Designing an antibody against a VOC domain-containing protein

The target was a VOC domain-containing protein from the PVC group.

Target sequence: MNVERVKYVIWANDMDRALNFYETVFDGEIAKRSEVISEVVVAGATIGIHGGGEGSVTWTGMTFQVADVVQGASEVKAAGGTLTREPQEEDGEPPHLAMCRDPEGNEFMLTRKRS

Starting antibody Fv, numbered sequentially along each chain: VH: QVQLQQPGAELVMPGASVKLSCKASGYTSTKFYMHWVKQRPGEGLEWIGEISPSSGNTNDNQKFKGKATLTVDKSSSTAYMQLSSLTSEDSAVYYCARGALIGGIMVSAAYWGQGTSVTVSS VL: DIQMTQSPSSLSASLGGKVTITCKASQDIEGYLAWYQHKPGKGPRLLIHYAGILAPGIPSRFSGSGSGRDYSFSISNLEPVDIATYYCLQEYYGRTFGAGTKLELK

Every structure and every shift in binding described here was predicted by a computer model, and none was measured.

Step 1 made the heavy-chain changes N57I and S108Y, and the calculation disfavored them. Asn57 in CDR-H2 had only grazed the target's Asp16, while Ser108 in CDR-H3 lay at the edge of target Glu35 and Val36. The variant could not be placed on the target with confidence, and such faint contacts did not explain why. The starting antibody remained the best design so far.

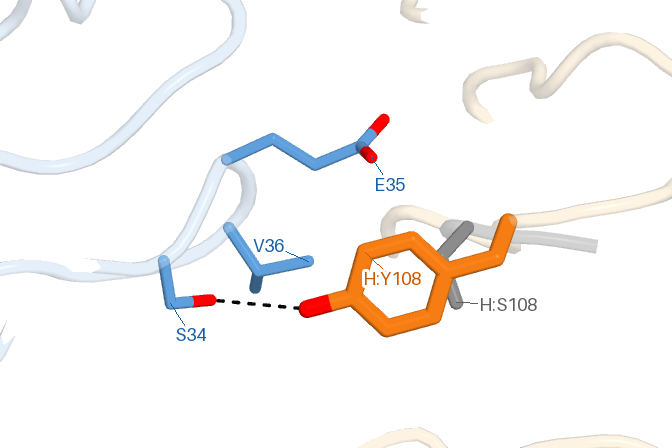
Heavy-chain S108Y beside target Ser34, Glu35 and Val36, with the old side chain in gray, the new one in orange and target residues in blue. These views use one predicted model apiece and draw its polar contacts as dashes; the text follows the consensus of the predictions, so the two can differ.

Step 2 combined heavy-chain F32Y and M106I with light-chain Y93G and R95L, and was predicted to diminish binding. Met106 had rested against target Glu35, Val36 and Gly51. In CDR-L3, Tyr93 had leaned on target Lys32 and Arg95 had hydrogen-bonded to target Ser34. No reliable complex emerged, perhaps because glycine has no side chain to pack and leucine's cannot form hydrogen bonds.

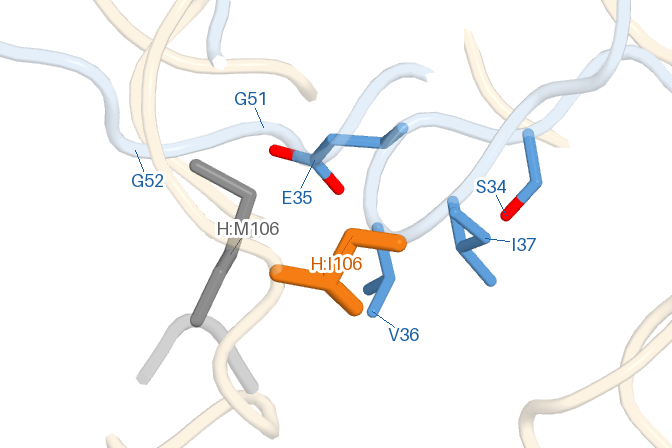
Heavy-chain M106I, overlaid on the earlier pose, near target Glu35, Val36 and Gly51.

Step 3 tried heavy-chain L101N and M106R with light-chain Y32L and E91P, which left predicted binding about the same. Arg106 kept methionine's packing and added a salt bridge to target Glu35 and hydrogen bonds to the target backbone at Asn13 and Gly51. In CDR-L1, however, Leu32 lost tyrosine's packing and hydrogen bond with target His50. Gains and losses may have canceled, and the changes were not kept.

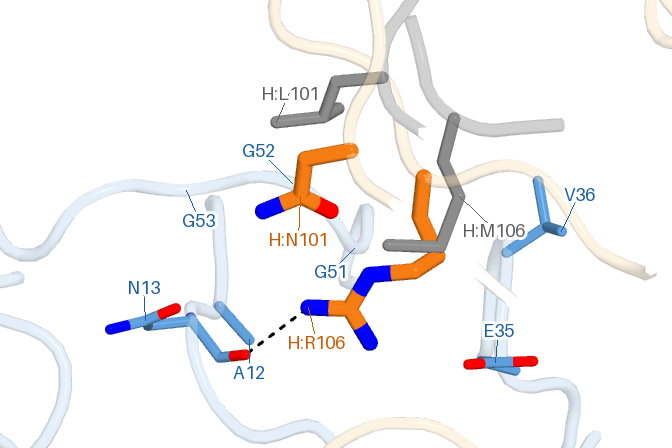
Heavy-chain M106R and L101N with target Asn13, Glu35, Gly51 and Gly52.

In step 4, heavy-chain S52A, S55N and M106N plus light-chain Y92W were disfavored by the calculation. Both CDR-H2 serines had hydrogen-bonded to target Asp16, whose carboxylate suits small hydroxyl donors. Replacing them was one plausible cost, though the variant's position was too uncertain to check.

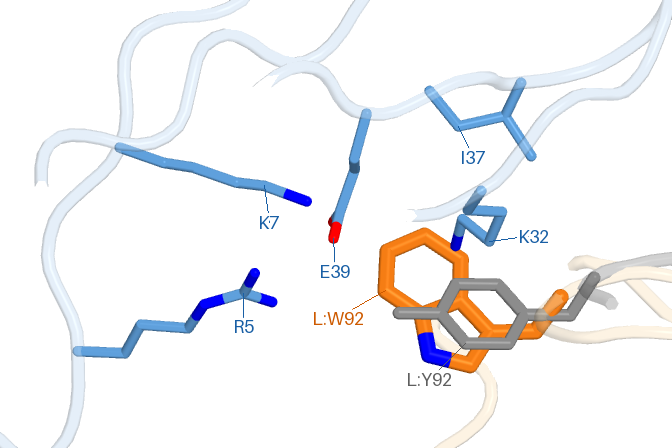
Light-chain Y92W near target Lys7, Lys32 and Ile37.

Step 5 introduced heavy-chain Y33W, S52Y, N57E and L101R, a set predicted to diminish binding. Tyr33 in CDR-H1 had lain against target Glu35 and, like Ser52, hydrogen-bonded to target Asp16. The model found no convincing fit. Larger rings may have crowded this spot, and the new glutamate may have repelled Asp16.

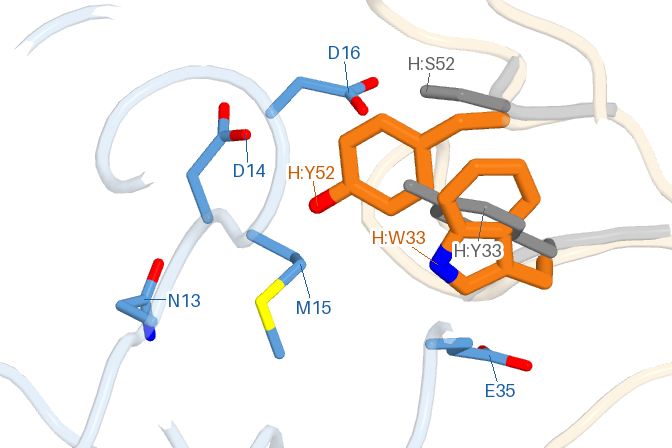
Heavy-chain Y33W and S52Y, overlaid on the earlier pose, with target Asp16 and Glu35.

Step 6 paired heavy-chain M106R with S108A, and the calculation disfavored the pair. Met106 had packed against target Glu35 and Val36, with Ser108 just brushing them. Without a dependable structure, the cause was unclear, but arginine at 106 evidently did not guarantee a gain.

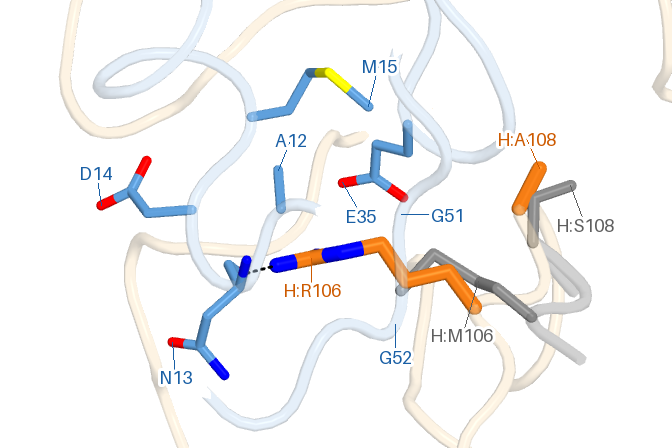
Heavy-chain M106R and S108A near target Asn13, Glu35 and Gly51.

Heavy-chain N59D and G104V, in step 7, were predicted to diminish binding. Asn59 in CDR-H2 had hydrogen-bonded to the backbone of target Arg33, and Gly104 had skimmed target Trp11. Aspartate lacks asparagine's donor group and valine restricts a loop more than glycine, so either might have contributed. The new contacts could not be resolved.

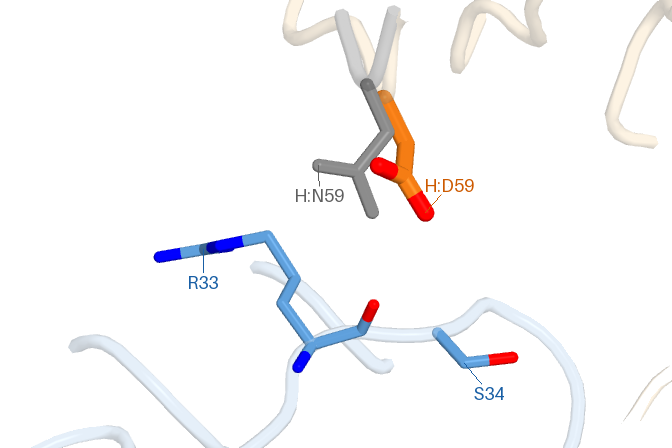
Heavy-chain N59D, overlaid on the earlier pose, beside target Arg33 and Ser34.

Step 8 brought together heavy-chain Y33T, S54K and G104D and light-chain Y32A, and was disfavored by the calculation. It removed two aromatic rings: heavy-chain Tyr33 beside target Asp16 and Glu35, and light-chain Tyr32 over target Val36, Ile37 and His50. The smaller replacements probably could not cover those surfaces, and no trustworthy arrangement was found.

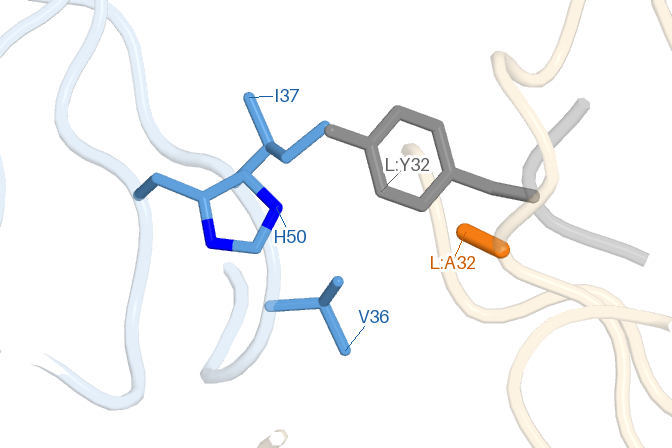
Light-chain Y32A with target Val36, Ile37 and His50.

Step 9 joined heavy-chain M106R to light-chain Y93D and was predicted to diminish binding. Tyr93 had packed against target Lys32. Aspartate could in principle pair with that lysine, but it offers much less surface, and the modeled complex was too doubtful to show any pairing.

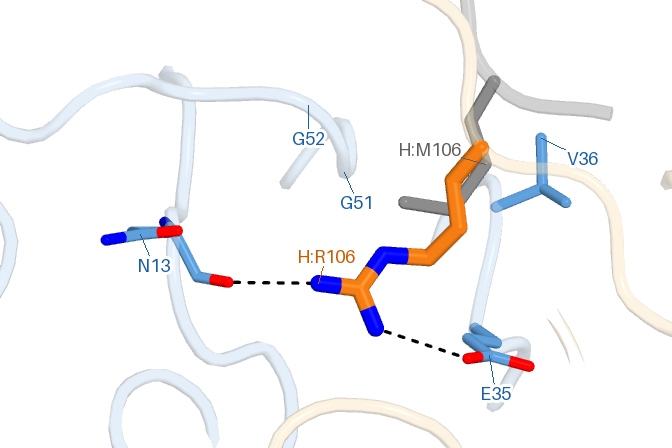
Heavy-chain M106R among target Asn13, Glu35, Val36 and Gly51.

For step 10, the changes were heavy-chain S108Y and light-chain Y92Q, which the calculation disfavored. Tyr92 had hydrogen-bonded to target Lys32 through its own backbone, as glutamine also could, so the contacts offered little explanation. Both variants carrying S108Y lacked a credible placement, hinting that a ring fit poorly there, though neither tested it alone.

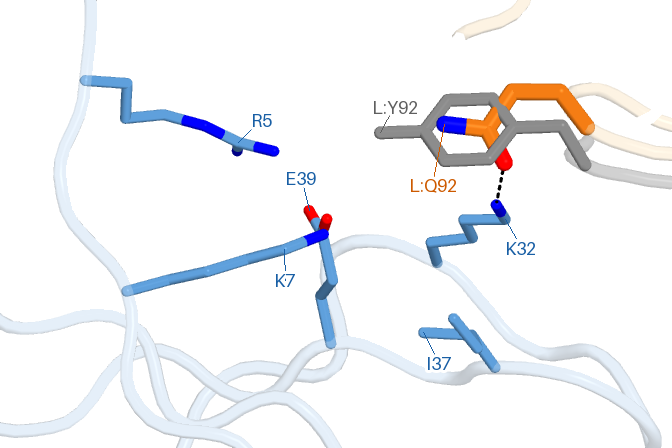
Light-chain Y92Q near target Lys7, Lys32 and Ile37.

Step 11, heavy-chain G104M with light-chain Y32Q, was predicted to diminish binding. Glutamine can form hydrogen bonds, but lacks the flat face that Tyr32 had laid on target Val36, Ile37 and His50. That loss, or added bulk at 104, may have been why the model could not settle on a complex. The starting antibody was still the best design so far.

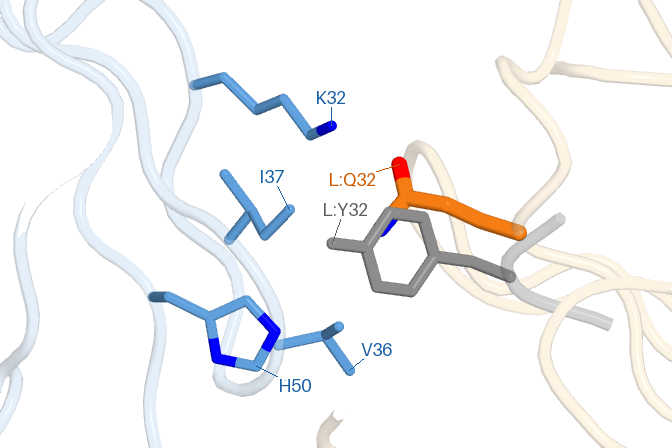
Light-chain Y32Q beside target Val36, Ile37 and His50.

Step 12 made heavy-chain K31F and N57Y, which were predicted to boost binding greatly. Both original residues had made only glancing contact. Now Phe31 in CDR-H1 packed against target Asn13 and Asp14, and Tyr57 against target Arg33, a good partner for an aromatic ring. Elsewhere, heavy-chain Ser54 gained a hydrogen bond to target Asp14, while heavy-chain Asn59 and light-chain Arg95 lost their bonds to the target. The added packing probably outweighed those losses, and this became the best design so far.

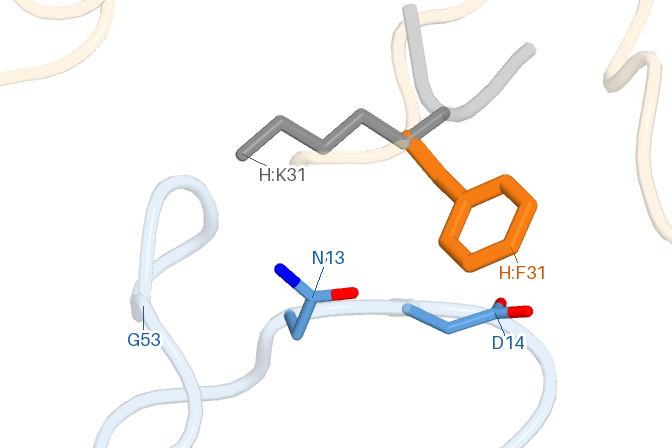
Heavy-chain K31F with target Asn13, Asp14 and Gly53.

Step 13 added heavy-chain F32N and Y33R and light-chain E30L and Y32R, and the calculation strongly disfavored them. Replacing Glu30 removed a negative charge near target Glu39. But the set also took heavy-chain Tyr33 away from target Asp16 and Glu35, and put a charge where light-chain Tyr32 had covered the target's hydrophobic Val36 and Ile37. Those costs may have dominated, although no clear binding geometry emerged.

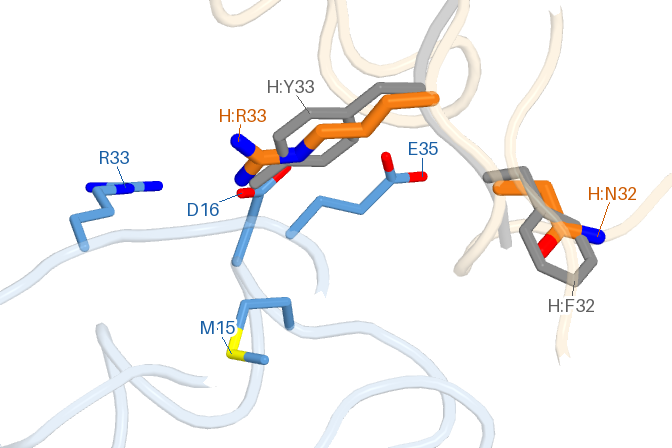
Heavy-chain Y33R and F32N, overlaid on the earlier pose, near target Asp16, Arg33 and Glu35.

In step 14, heavy-chain F31K, Y57R and S108G with light-chain L33I were predicted to diminish binding sharply. The restored Lys31 hardly reached the target. Arg57 still lay against target Arg33, but now two positive charges sat close together. Contacts at the other two positions were unchanged, making repulsion and lost packing the likeliest causes. The step 12 design stood.

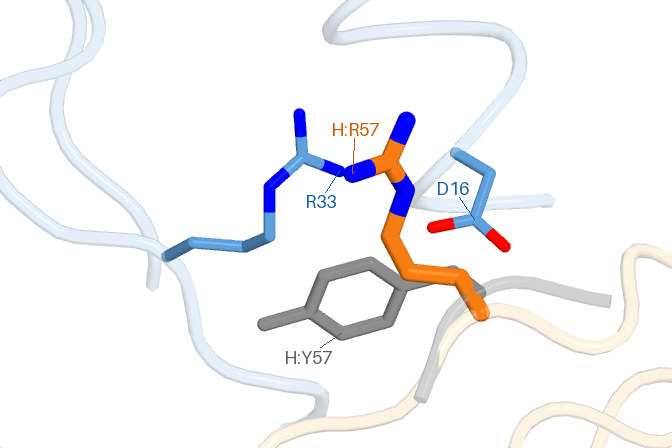
Heavy-chain Y57R beside target Asp16 and Arg33.

Step 15 tried heavy-chain F31K, L101N, I105R and M106R, and the calculation favored the set. In CDR-H3, Asn101 packed against target Gly52 and hydrogen-bonded to target Glu54, both of which leucine had scarcely touched. Arg105 hydrogen-bonded to target His50, where isoleucine had made no steady contact. Arg106 again formed a salt bridge with target Glu35 and bonded to the target backbone at Asn13 and Gly51.

This time Lys31 kept the packing against target Asn13 and Asp14 and added a hydrogen bond to Asn13. The new polar contacts apparently outweighed losses elsewhere, including light-chain Tyr32's packing against target His50. This became the best design so far.

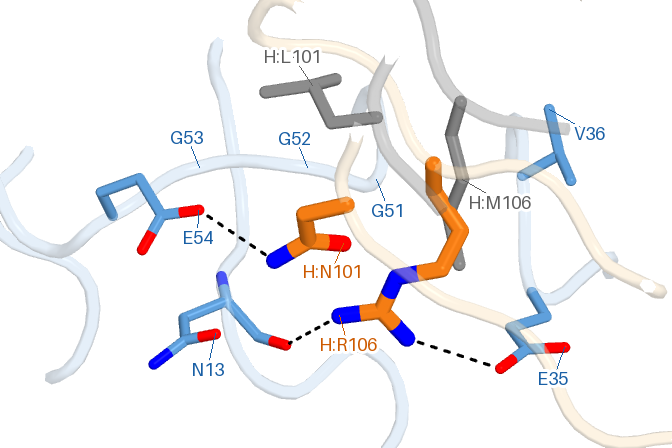
Heavy-chain M106R and L101N with target Asn13, Glu35, Gly52 and Glu54.

Step 16 made light-chain Y32I and E91L, which were predicted to diminish binding steeply. Both original residues had packed against target Val36, and Tyr32 had also touched target Ile37 and hydrogen-bonded to His50. The variant could not be positioned reliably, suggesting that hydrophobic character alone was not enough here. Neither change was kept.

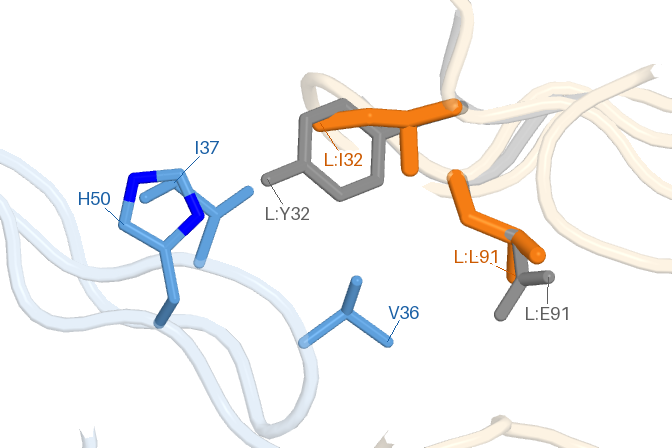
Light-chain Y32I and E91L, overlaid on the earlier pose, with target Val36, Ile37 and His50.

Step 17 combined heavy-chain A109G and light-chain G52N, and was strongly disfavored by the calculation. Neither position, in CDR-H3 and CDR-L2 respectively, had steady contact with the target before or after. Heavy-chain Ser55 lost its packing against target Asp16, but that hardly explained so large a drop.

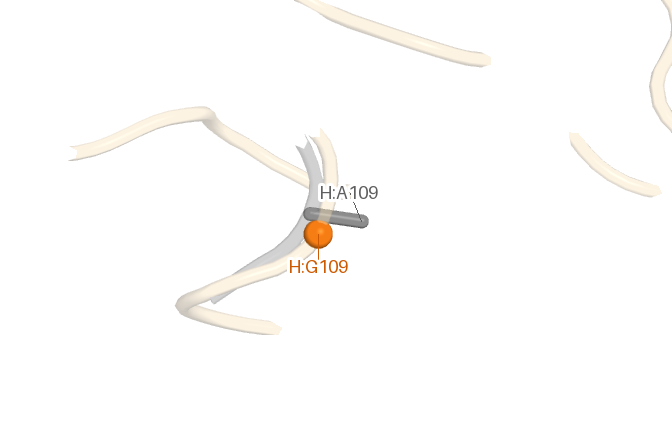
Heavy-chain A109G, with no target residue close enough to be drawn.

The best design overall came from step 15 and carried heavy-chain N57Y, L101N, I105R and M106R, with position 31 back at lysine. It was predicted to bind far better than the starting antibody, with moderate confidence in the modeled interface.

Final sequence: VH: QVQLQQPGAELVMPGASVKLSCKASGYTSTKFYMHWVKQRPGEGLEWIGEISPSSGYTNDNQKFKGKATLTVDKSSSTAYMQLSSLTSEDSAVYYCARGANIGGRRVSAAYWGQGTSVTVSS VL: DIQMTQSPSSLSASLGGKVTITCKASQDIEGYLAWYQHKPGKGPRLLIHYAGILAPGIPSRFSGSGSGRDYSFSISNLEPVDIATYYCLQEYYGRTFGAGTKLELK

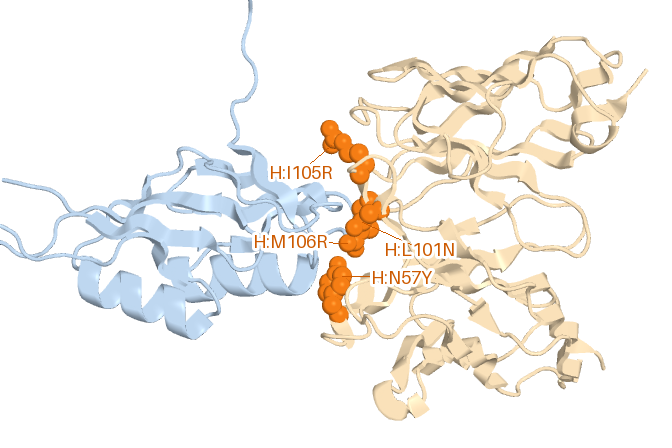
The whole final complex, with the target in pale blue, the antibody in pale orange and side chains that differ from the start as orange spheres.

Against this target, the predictions favored hydrogen-bond donors around the acidic residues: heavy-chain Tyr33, Ser52, Ser54 and Ser55 at target Asp16, and heavy-chain His35 and Arg106 at target Glu35. They favored designs with an aromatic ring at heavy-chain 57 against target Arg33, while either phenylalanine or lysine at heavy-chain 31 could cover target Asn13 and Asp14. In CDR-H3, polar Asn101, Arg105 and Arg106 were favored as a group, and Arg106 variants held level or improved only when Asn101 was among their other changes. On the light chain, the preferred design kept Tyr32, whose ring and hydroxyl suited target Val36, Ile37 and His50, along with hydrogen bonds from the Tyr92 backbone to target Lys32 and from Arg95 to target Ser34.

The predictions argued against replacing heavy-chain Tyr33 or the CDR-H2 serines, against a positive charge at heavy-chain 57 or a bulky ring at 108, and in most combinations against giving up light-chain Tyr32. Because every step made several changes at once, these preferences were inferred from combinations.